# Reading a minibinder interface with RelA, one mutation after another

The target is the bifunctional (p)ppGpp synthase/hydrolase RelA from Pseudomonadota, possibly one domain of it: MLVSATIHDARDFAIAKHSGQVRKHDGRPYMVHLDSVAAILEEYGYKSSEIIAAAFLHDTIEKSDTSIEEVHQKFGEAVAELVYWLTDTEKGSRASRALQAAWRLSRAPWDAKLIKLADIIDNGSQIVLHDPSFGPTFLEEKRLCLKKMAEVETSRLLRLPLFQKAAIVTESASL

The starting design is a 75-residue minibinder: MTLEETKAELRRQMKYFPGVESDEEVDEFLEDLGKSNPKYAVAAFRLASEVAGASPEESQEAADAFRRFFALIDA

Predicted complex (target, then binder):
């Protein structure tokens, strides 16, 4: 399978920016999450360099000193736009931030929604097992995000295998 | 219940699937369902019914119709 220089550069950039960062719920290196998100997208047939690059970069602004201008300069406007939409900047209580993020993501470009679906699948797959006190809240927040996306995209999204996977992952029972 | 009777019931449940209005769109939708993982598809359609304002009972009825559809096409 051809892997573009843009994807390799994006992955290398993410490695540098997330150096020393770990996932809260299992303590593994943060790159495990980003590699998983990219793999989920590829599994479902979403292999364009822009989508995969943006998937590797989607937390760099939120979790490092990376600016949107740096992303634009290094990876171009299309990737930068996706990363912009995927960056959480909301303020307030957790419930308020979750609602605001769901509204933002419901208006996001199609490719940003695809990346977010893969993000939800990876984060949600074992969250109740690893963090039983918080896991149900996390799943409720992501289900809200899926509902807002479905309100906007309707049958186009509902028929996607990737969306359907996200929907089952965010139900209370893990299967 | 026959496959055709089940498809008729699914067409009546279309009120929970925004953006699926014409007979052609319904037919495409049902064809895509035949390719779906049943548990994933039912989960997505339960979510859609909640978006459309279905009561818990209405959501269960819609989900059951889809489960019957999947059982018939897998037979």

The target site is mostly helical. Leu146, Leu157, Leu158, Phe163, Ala167 and Ile168 offer nonpolar surface, while Arg143, Lys147, Arg159, Lys165 and Glu171 supply charges. The binder meets it mainly through helix 3, with help from helix 2 and a loop. Residues numbered above 75 always belong to the target here, and the others to the binder.

All structures and binding outcomes below come from computation, and none has been measured. Each step mutates the incumbent, the best design so far, and is judged against it.

## 1. p.Glu50Arg

Glu50, on binder helix 3, forms salt bridges with target Arg143 and Lys147. With arginine in its place, predicted binding is much weaker, and the starting design stays. The variant cannot be placed reliably on the target. Reversing the charge probably turns attraction into repulsion.

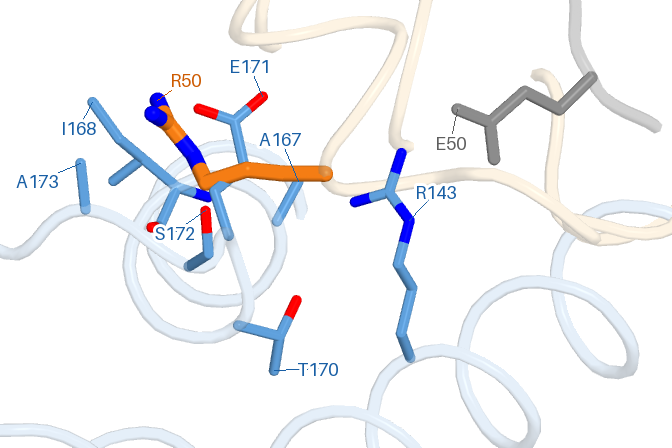
The p.Glu50Arg variant is laid onto the earlier pose near target Arg143 and Glu171, with the old side chain gray, the new one orange and target residues blue. In every panel, a dashed line is a polar contact in that particular model; the text goes by what most predictions agree on, which may be fewer bonds.

## 2. p.Ala48Phe

Ala48, also on helix 3, touches target Leu158. Phenylalanine makes predicted binding much stronger, and this variant becomes the incumbent. The ring reaches Ala150, Thr154, Ser155, Leu157, Leu158 and Phe163, while binder Phe29 now meets Arg159 and Leu33 meets Leu158. The larger side chain appears to fill a mostly nonpolar hollow that alanine leaves empty.

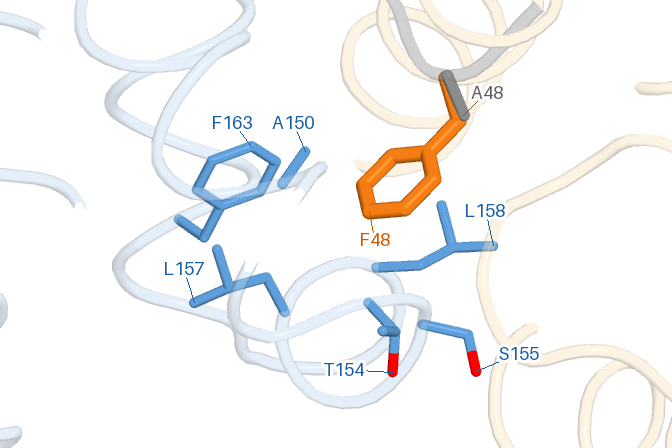
The p.Ala48Phe mutation is shown with target Ala150, Leu157, Leu158 and Phe163.

## 3. p.Val20Ser and p.Asp32Tyr

Loop residue Val20 grazes target Ser155, and Asp32 on helix 2 forms a salt bridge with Arg159. Predicted binding is far weaker for the pair, so neither is kept. Ser20 has no lasting contact. Tyr32 lies against Arg159 and hydrogen-bonds to its backbone, but the salt bridge is gone, as is the hydrogen bond from binder Ser36 to Gln164. These losses may matter, though the mutations' effects cannot be separated.

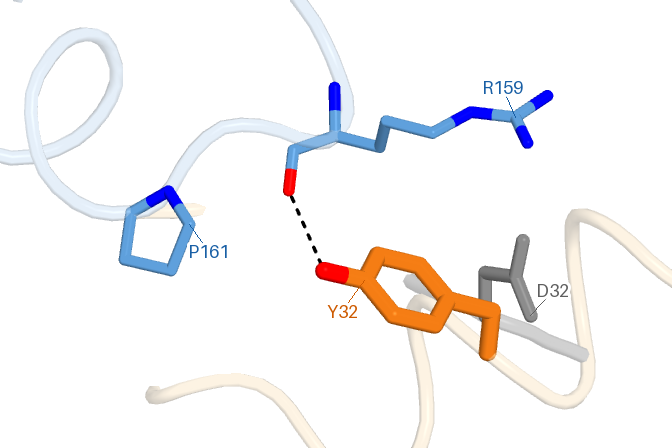
Target Arg159 and Pro161 are drawn beside p.Asp32Tyr.

## 4. p.Phe29Ile and p.Leu47Ile

Phe29 on helix 2 rests against target Ser155 and Arg159. Leu47 on helix 3 touches Arg143, Leu146, Lys147 and Phe163. Together the mutations give stronger predicted binding, and both are carried forward. The isoleucines keep those partners, and Ile47 adds Ala167. Their branched shapes may fit more snugly, but neither can be credited alone.

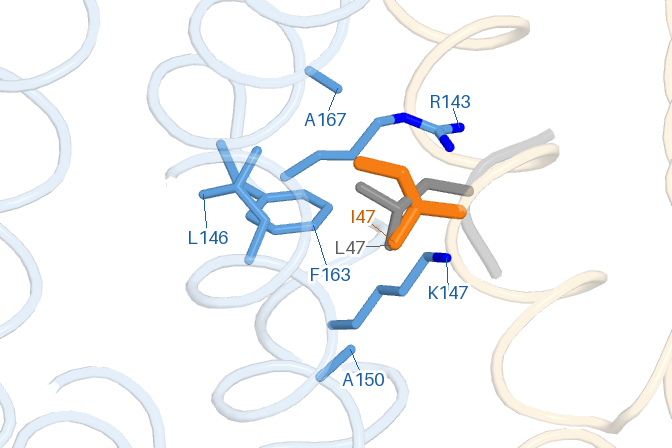
The p.Leu47Ile mutation appears among target Arg143, Leu146, Phe163 and Ala167.

## 5. p.Ala43Phe and p.Glu50Gln

On helix 3, Ala43 touches target Ala167, Ile168 and Glu171, while Glu50 pairs with Arg143 and Lys147. Predicted binding is weaker, and the incumbent stands. Phe43 finds no additional partners. Gln50 hydrogen-bonds to Lys147 but cannot form salt bridges, and binder Ile47 loses touch with Arg143. A cost for removing the negative charge would agree with step 1, though the ring may contribute.

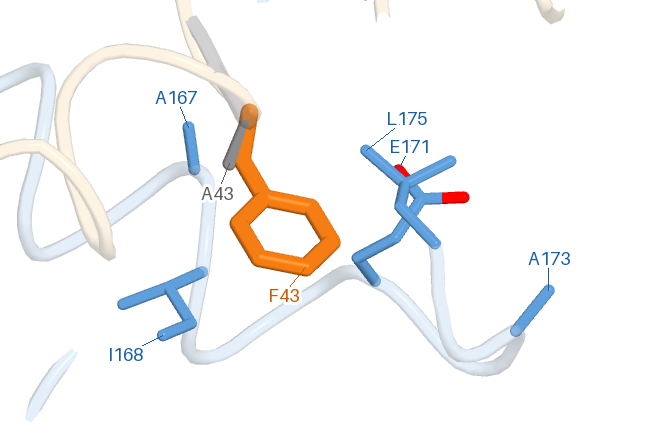
Target Ala167, Ile168 and Glu171 surround p.Ala43Phe.

## 6. p.Pro18Leu and p.Ala43Lys

Pro18, in a binder loop, leans on target Thr154, and Ala43 lies against Ala167, Ile168 and Glu171. This combination has much weaker predicted binding and is dropped. Leu18 contacts Leu158 instead, Lys43 loses Ala167, and the salt bridge from binder Arg46 to Glu171 disappears. Lysine may disturb that neighboring charge pair, or the loop may miss proline's rigidity.

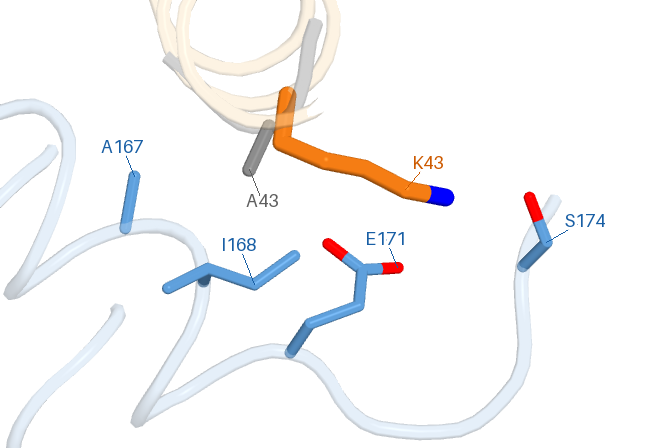
The p.Ala43Lys mutation is drawn with target Ala167, Ile168 and Glu171.

## 7. p.Arg46Lys

Arg46 on helix 3 makes a salt bridge with target Glu171. Lysine leaves predicted binding essentially unchanged, so the incumbent keeps arginine. Lys46 forms the same bridge, suggesting that either positive side chain serves.

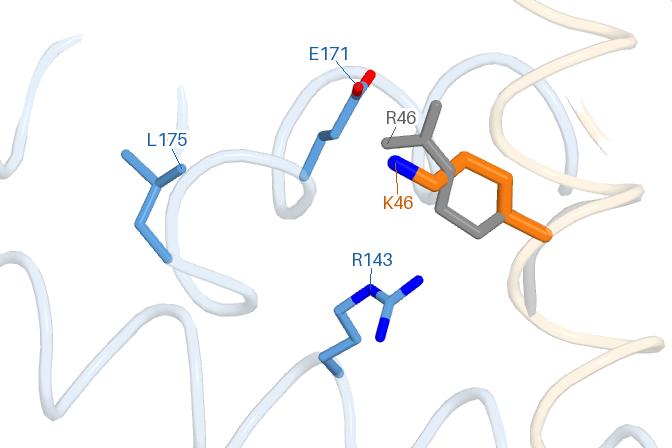
Target Arg143, Glu171 and Leu175 appear around p.Arg46Lys.

## 8. p.Ala44Leu and p.Phe48Leu

Ala44 on helix 3 sits against target Phe163 and Gln164, while Phe48 occupies the hollow by Leu157, Leu158 and Phe163. With leucine at both positions, predicted binding is far weaker, and the variant is set aside. No dependable complex emerges, so there are no new contacts to read. Crowding at 44 and poorer filling at 48 are both possible.

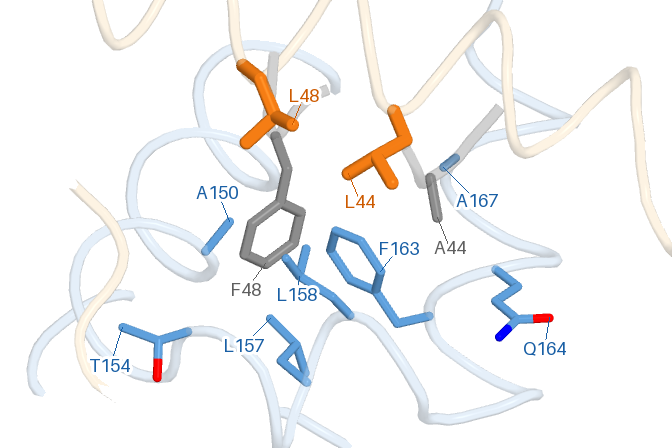
Both p.Phe48Leu and p.Ala44Leu are shown with target Leu158, Phe163 and Gln164.

## 9. p.Arg46Lys and p.Phe66Leu

Arg46 pairs with target Glu171, whereas Phe66 on helix 4 has no persistent target contact. Predicted binding is stronger, and both mutations enter the incumbent. Lys46 keeps the bridge, and Leu66 also lacks a steady partner. Elsewhere, binder Phe45 gains Leu158 and Phe48 gains Ser155.

Since p.Arg46Lys alone is neutral in step 7, the gain seems to need Leu66, alone or together with Lys46. Its own contacts offer no explanation, although it might adjust the binder's internal packing.

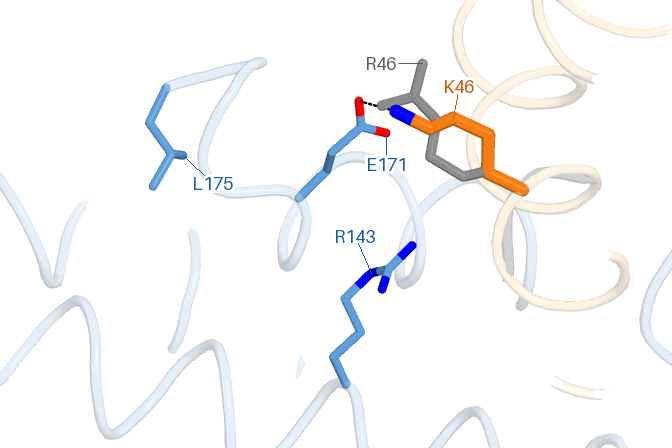
The p.Arg46Lys mutation is seen near target Arg143, Glu171 and Leu175.

## 10. p.Leu33Trp and p.Ala43Arg

Leu33 on helix 2 touches target Leu158, and Ala43 meets Ala167 and Ile168. The result is much weaker predicted binding, and neither mutation is retained. The binder's position on the target becomes uncertain. Either enlarged side chain could be too bulky for these close nonpolar contacts.

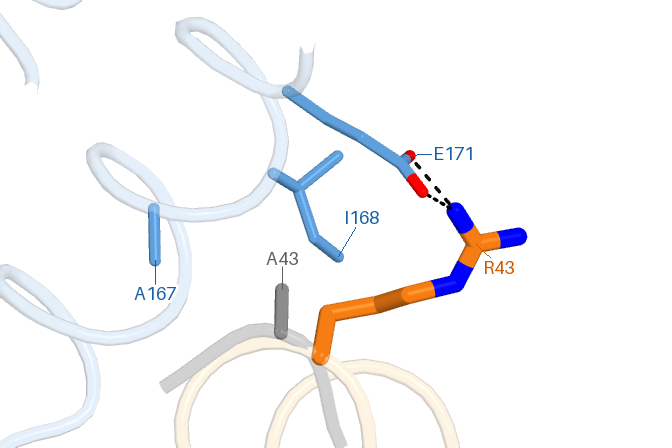
Target Ala167, Ile168 and Glu171 are shown with p.Ala43Arg.

## 11. p.Ala44Leu

Ala44, which lies against target Phe163 and Gln164, now changes by itself. Predicted binding is much weaker, so alanine stays. Leu44 keeps both partners and adds Leu158, but binder Leu33 and Phe45 lose Leu158, and Ile47 loses Phe163. New polar contacts to Ser155 and Arg159 do not compensate. Leucine probably wedges its neighbors away from the target, which could also account for step 8.

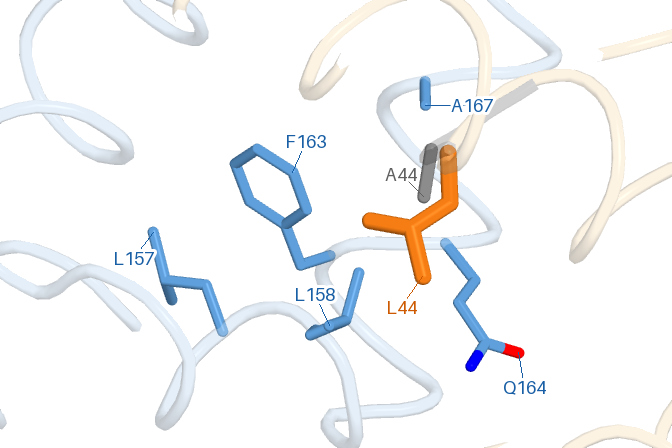
The p.Ala44Leu mutation appears beside target Leu158, Phe163 and Gln164.

## 12. p.Ile47Asn

Ile47 contacts target Arg143, Leu146, Lys147, Phe163 and Ala167. Asparagine gives weaker predicted binding and is not adopted. It only brushes this patch, and binder Glu50 loses its bridge to Arg143. A short polar side chain likely suits neither the nonpolar residues nor the hydrocarbon stems of the target's arginine and lysine.

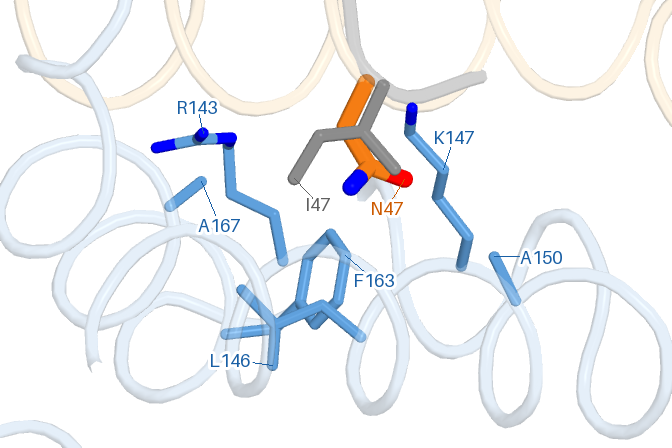
Target Arg143, Leu146, Lys147 and Phe163 frame p.Ile47Asn.

## 13. p.Pro18Thr

Loop residue Pro18 rests on target Thr154. Predicted binding is about the same with threonine, and the incumbent remains. Thr18 skims Thr154, Ser155 and Leu158, while binder Phe17 loses Leu158 and Phe48 loses Ser155. These contacts seem to contribute little, and proline itself appears dispensable.

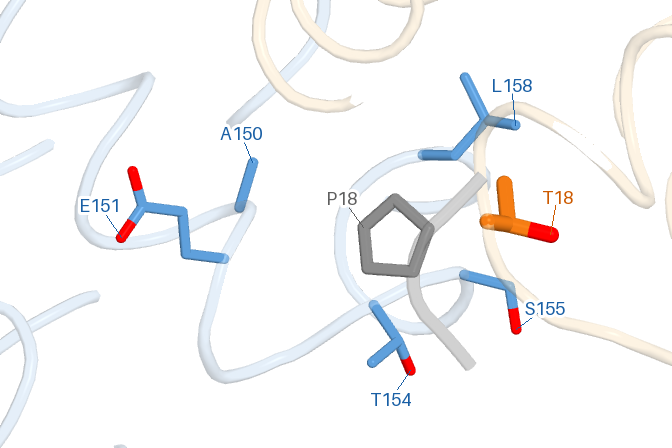
The p.Pro18Thr mutation is drawn near target Thr154, Ser155 and Leu158.

## 14. p.Tyr40Gln and p.Phe48Ile

Tyr40 on helix 3 lies along target Gln164, Lys165 and Ile168 and hydrogen-bonds to Lys165. Phe48 fills the hollow beside Leu158. Predicted binding hardly changes, and the incumbent holds. Gln40 keeps the same neighbors without the hydrogen bond. Ile48 retains only Thr154, Leu158 and Phe163, binder Val51 picks up Ala150, and Lys46 loses its salt bridge. At least in this combination, a sizeable aliphatic side chain seems able to replace the ring at 48.

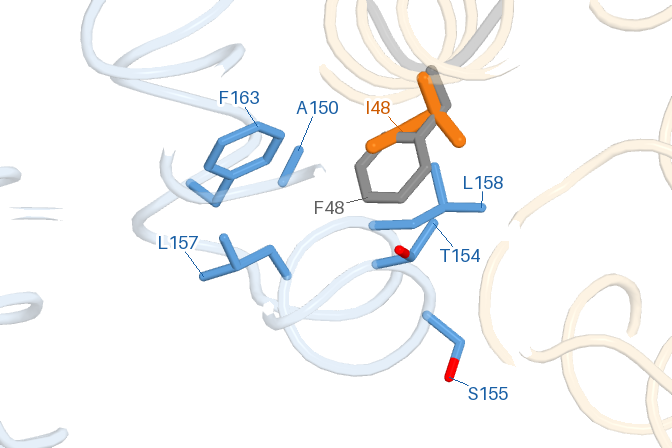
Target Thr154, Leu158 and Phe163 are drawn around p.Phe48Ile.

## 15. p.Ser36Phe and p.Ala44Phe

Loop residue Ser36 hydrogen-bonds to target Gln164, and Ala44 touches Phe163 and Gln164. The phenylalanines make predicted binding far weaker, and both are discarded. No trustworthy bound arrangement is found. Crowding at 44 would match step 11, though removing serine's hydroxyl may add to the cost.

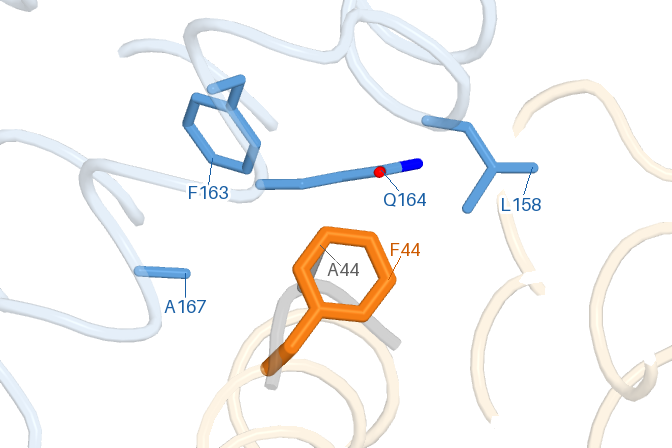
The p.Ala44Phe mutation is shown with target Leu158, Phe163 and Gln164.

## 16. p.Asp32Leu and p.Leu33Phe

On helix 2, Asp32 pairs with target Arg159 and Leu33 touches Leu158. Predicted binding is comparable to the incumbent's, so nothing is carried forward. Leu32 rests against Arg159, and Phe33 keeps Leu158. Binder Glu28 now bridges to Arg159, and Gly19 gains a backbone hydrogen bond to Ser155. Glu28 may stand in for the aspartate, so losing Asp32 need not by itself explain step 3.

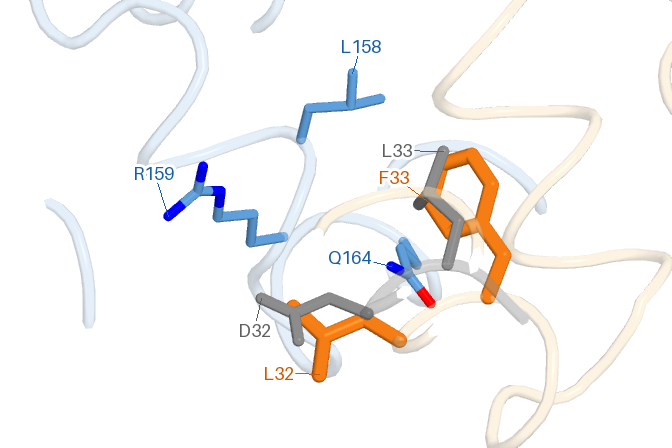
Both p.Leu33Phe and p.Asp32Leu appear with target Leu158, Arg159 and Gln164.

## 17. p.Lys39Glu and p.Tyr40Glu

On helix 3, Lys39 grazes target Ile168, while Tyr40 contacts Gln164, Lys165 and Ile168. Predicted binding stays level, leaving the incumbent in place. Glu39 remains marginal, and Glu40 keeps tyrosine's neighbors while exchanging the hydrogen bond to Lys165 for a salt bridge. The new attraction may merely offset the lost ring and the cost of shedding water.

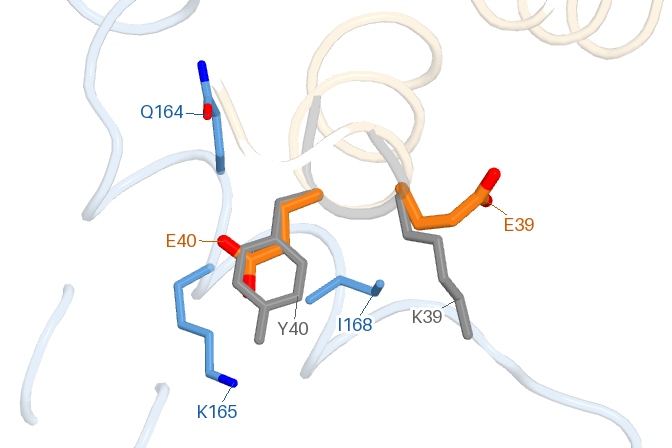
Target Gln164, Lys165 and Ile168 accompany p.Tyr40Glu and p.Lys39Glu.

## The best design and what the target favors

The best design is the variant from step 9: MTLEETKAELRRQMKYFPGVESDEEVDEILEDLGKSNPKYAVAAFKIFSEVAGASPEESQEAADALRRFFALIDA

It carries p.Phe29Ile, p.Arg46Lys, p.Leu47Ile, p.Ala48Phe and p.Phe66Leu. Its predicted binding is much stronger than the starting design's, and its interface is modelled with confidence.

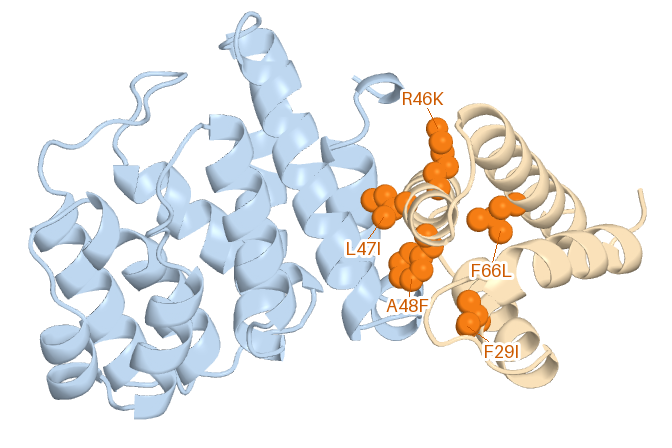
The whole complex shows the target in pale blue and the binder in pale orange, with side chains that differ from the start as orange spheres.

The predictions favor a nonpolar face on binder helix 3: a large hydrophobic residue at 48 against target Leu158 and Phe163, an aliphatic one at 47 against Leu146 and Phe163, and a small alanine at 44. Hydrophobic residues at 29 and 33 extend the coverage of Leu158. Beside this core, they favor a negative charge at 50, facing Arg143 and Lys147. Either lysine or arginine at 46 can pair with Glu171, and positions 18, 32, 39 and 40 tolerate some substitutions.

The changes to avoid, by these predictions, are bulk at 44, a short polar side chain at 47 and a positive charge at 50. Alanine is also the safer choice at 43, although every larger residue there is tested alongside another mutation.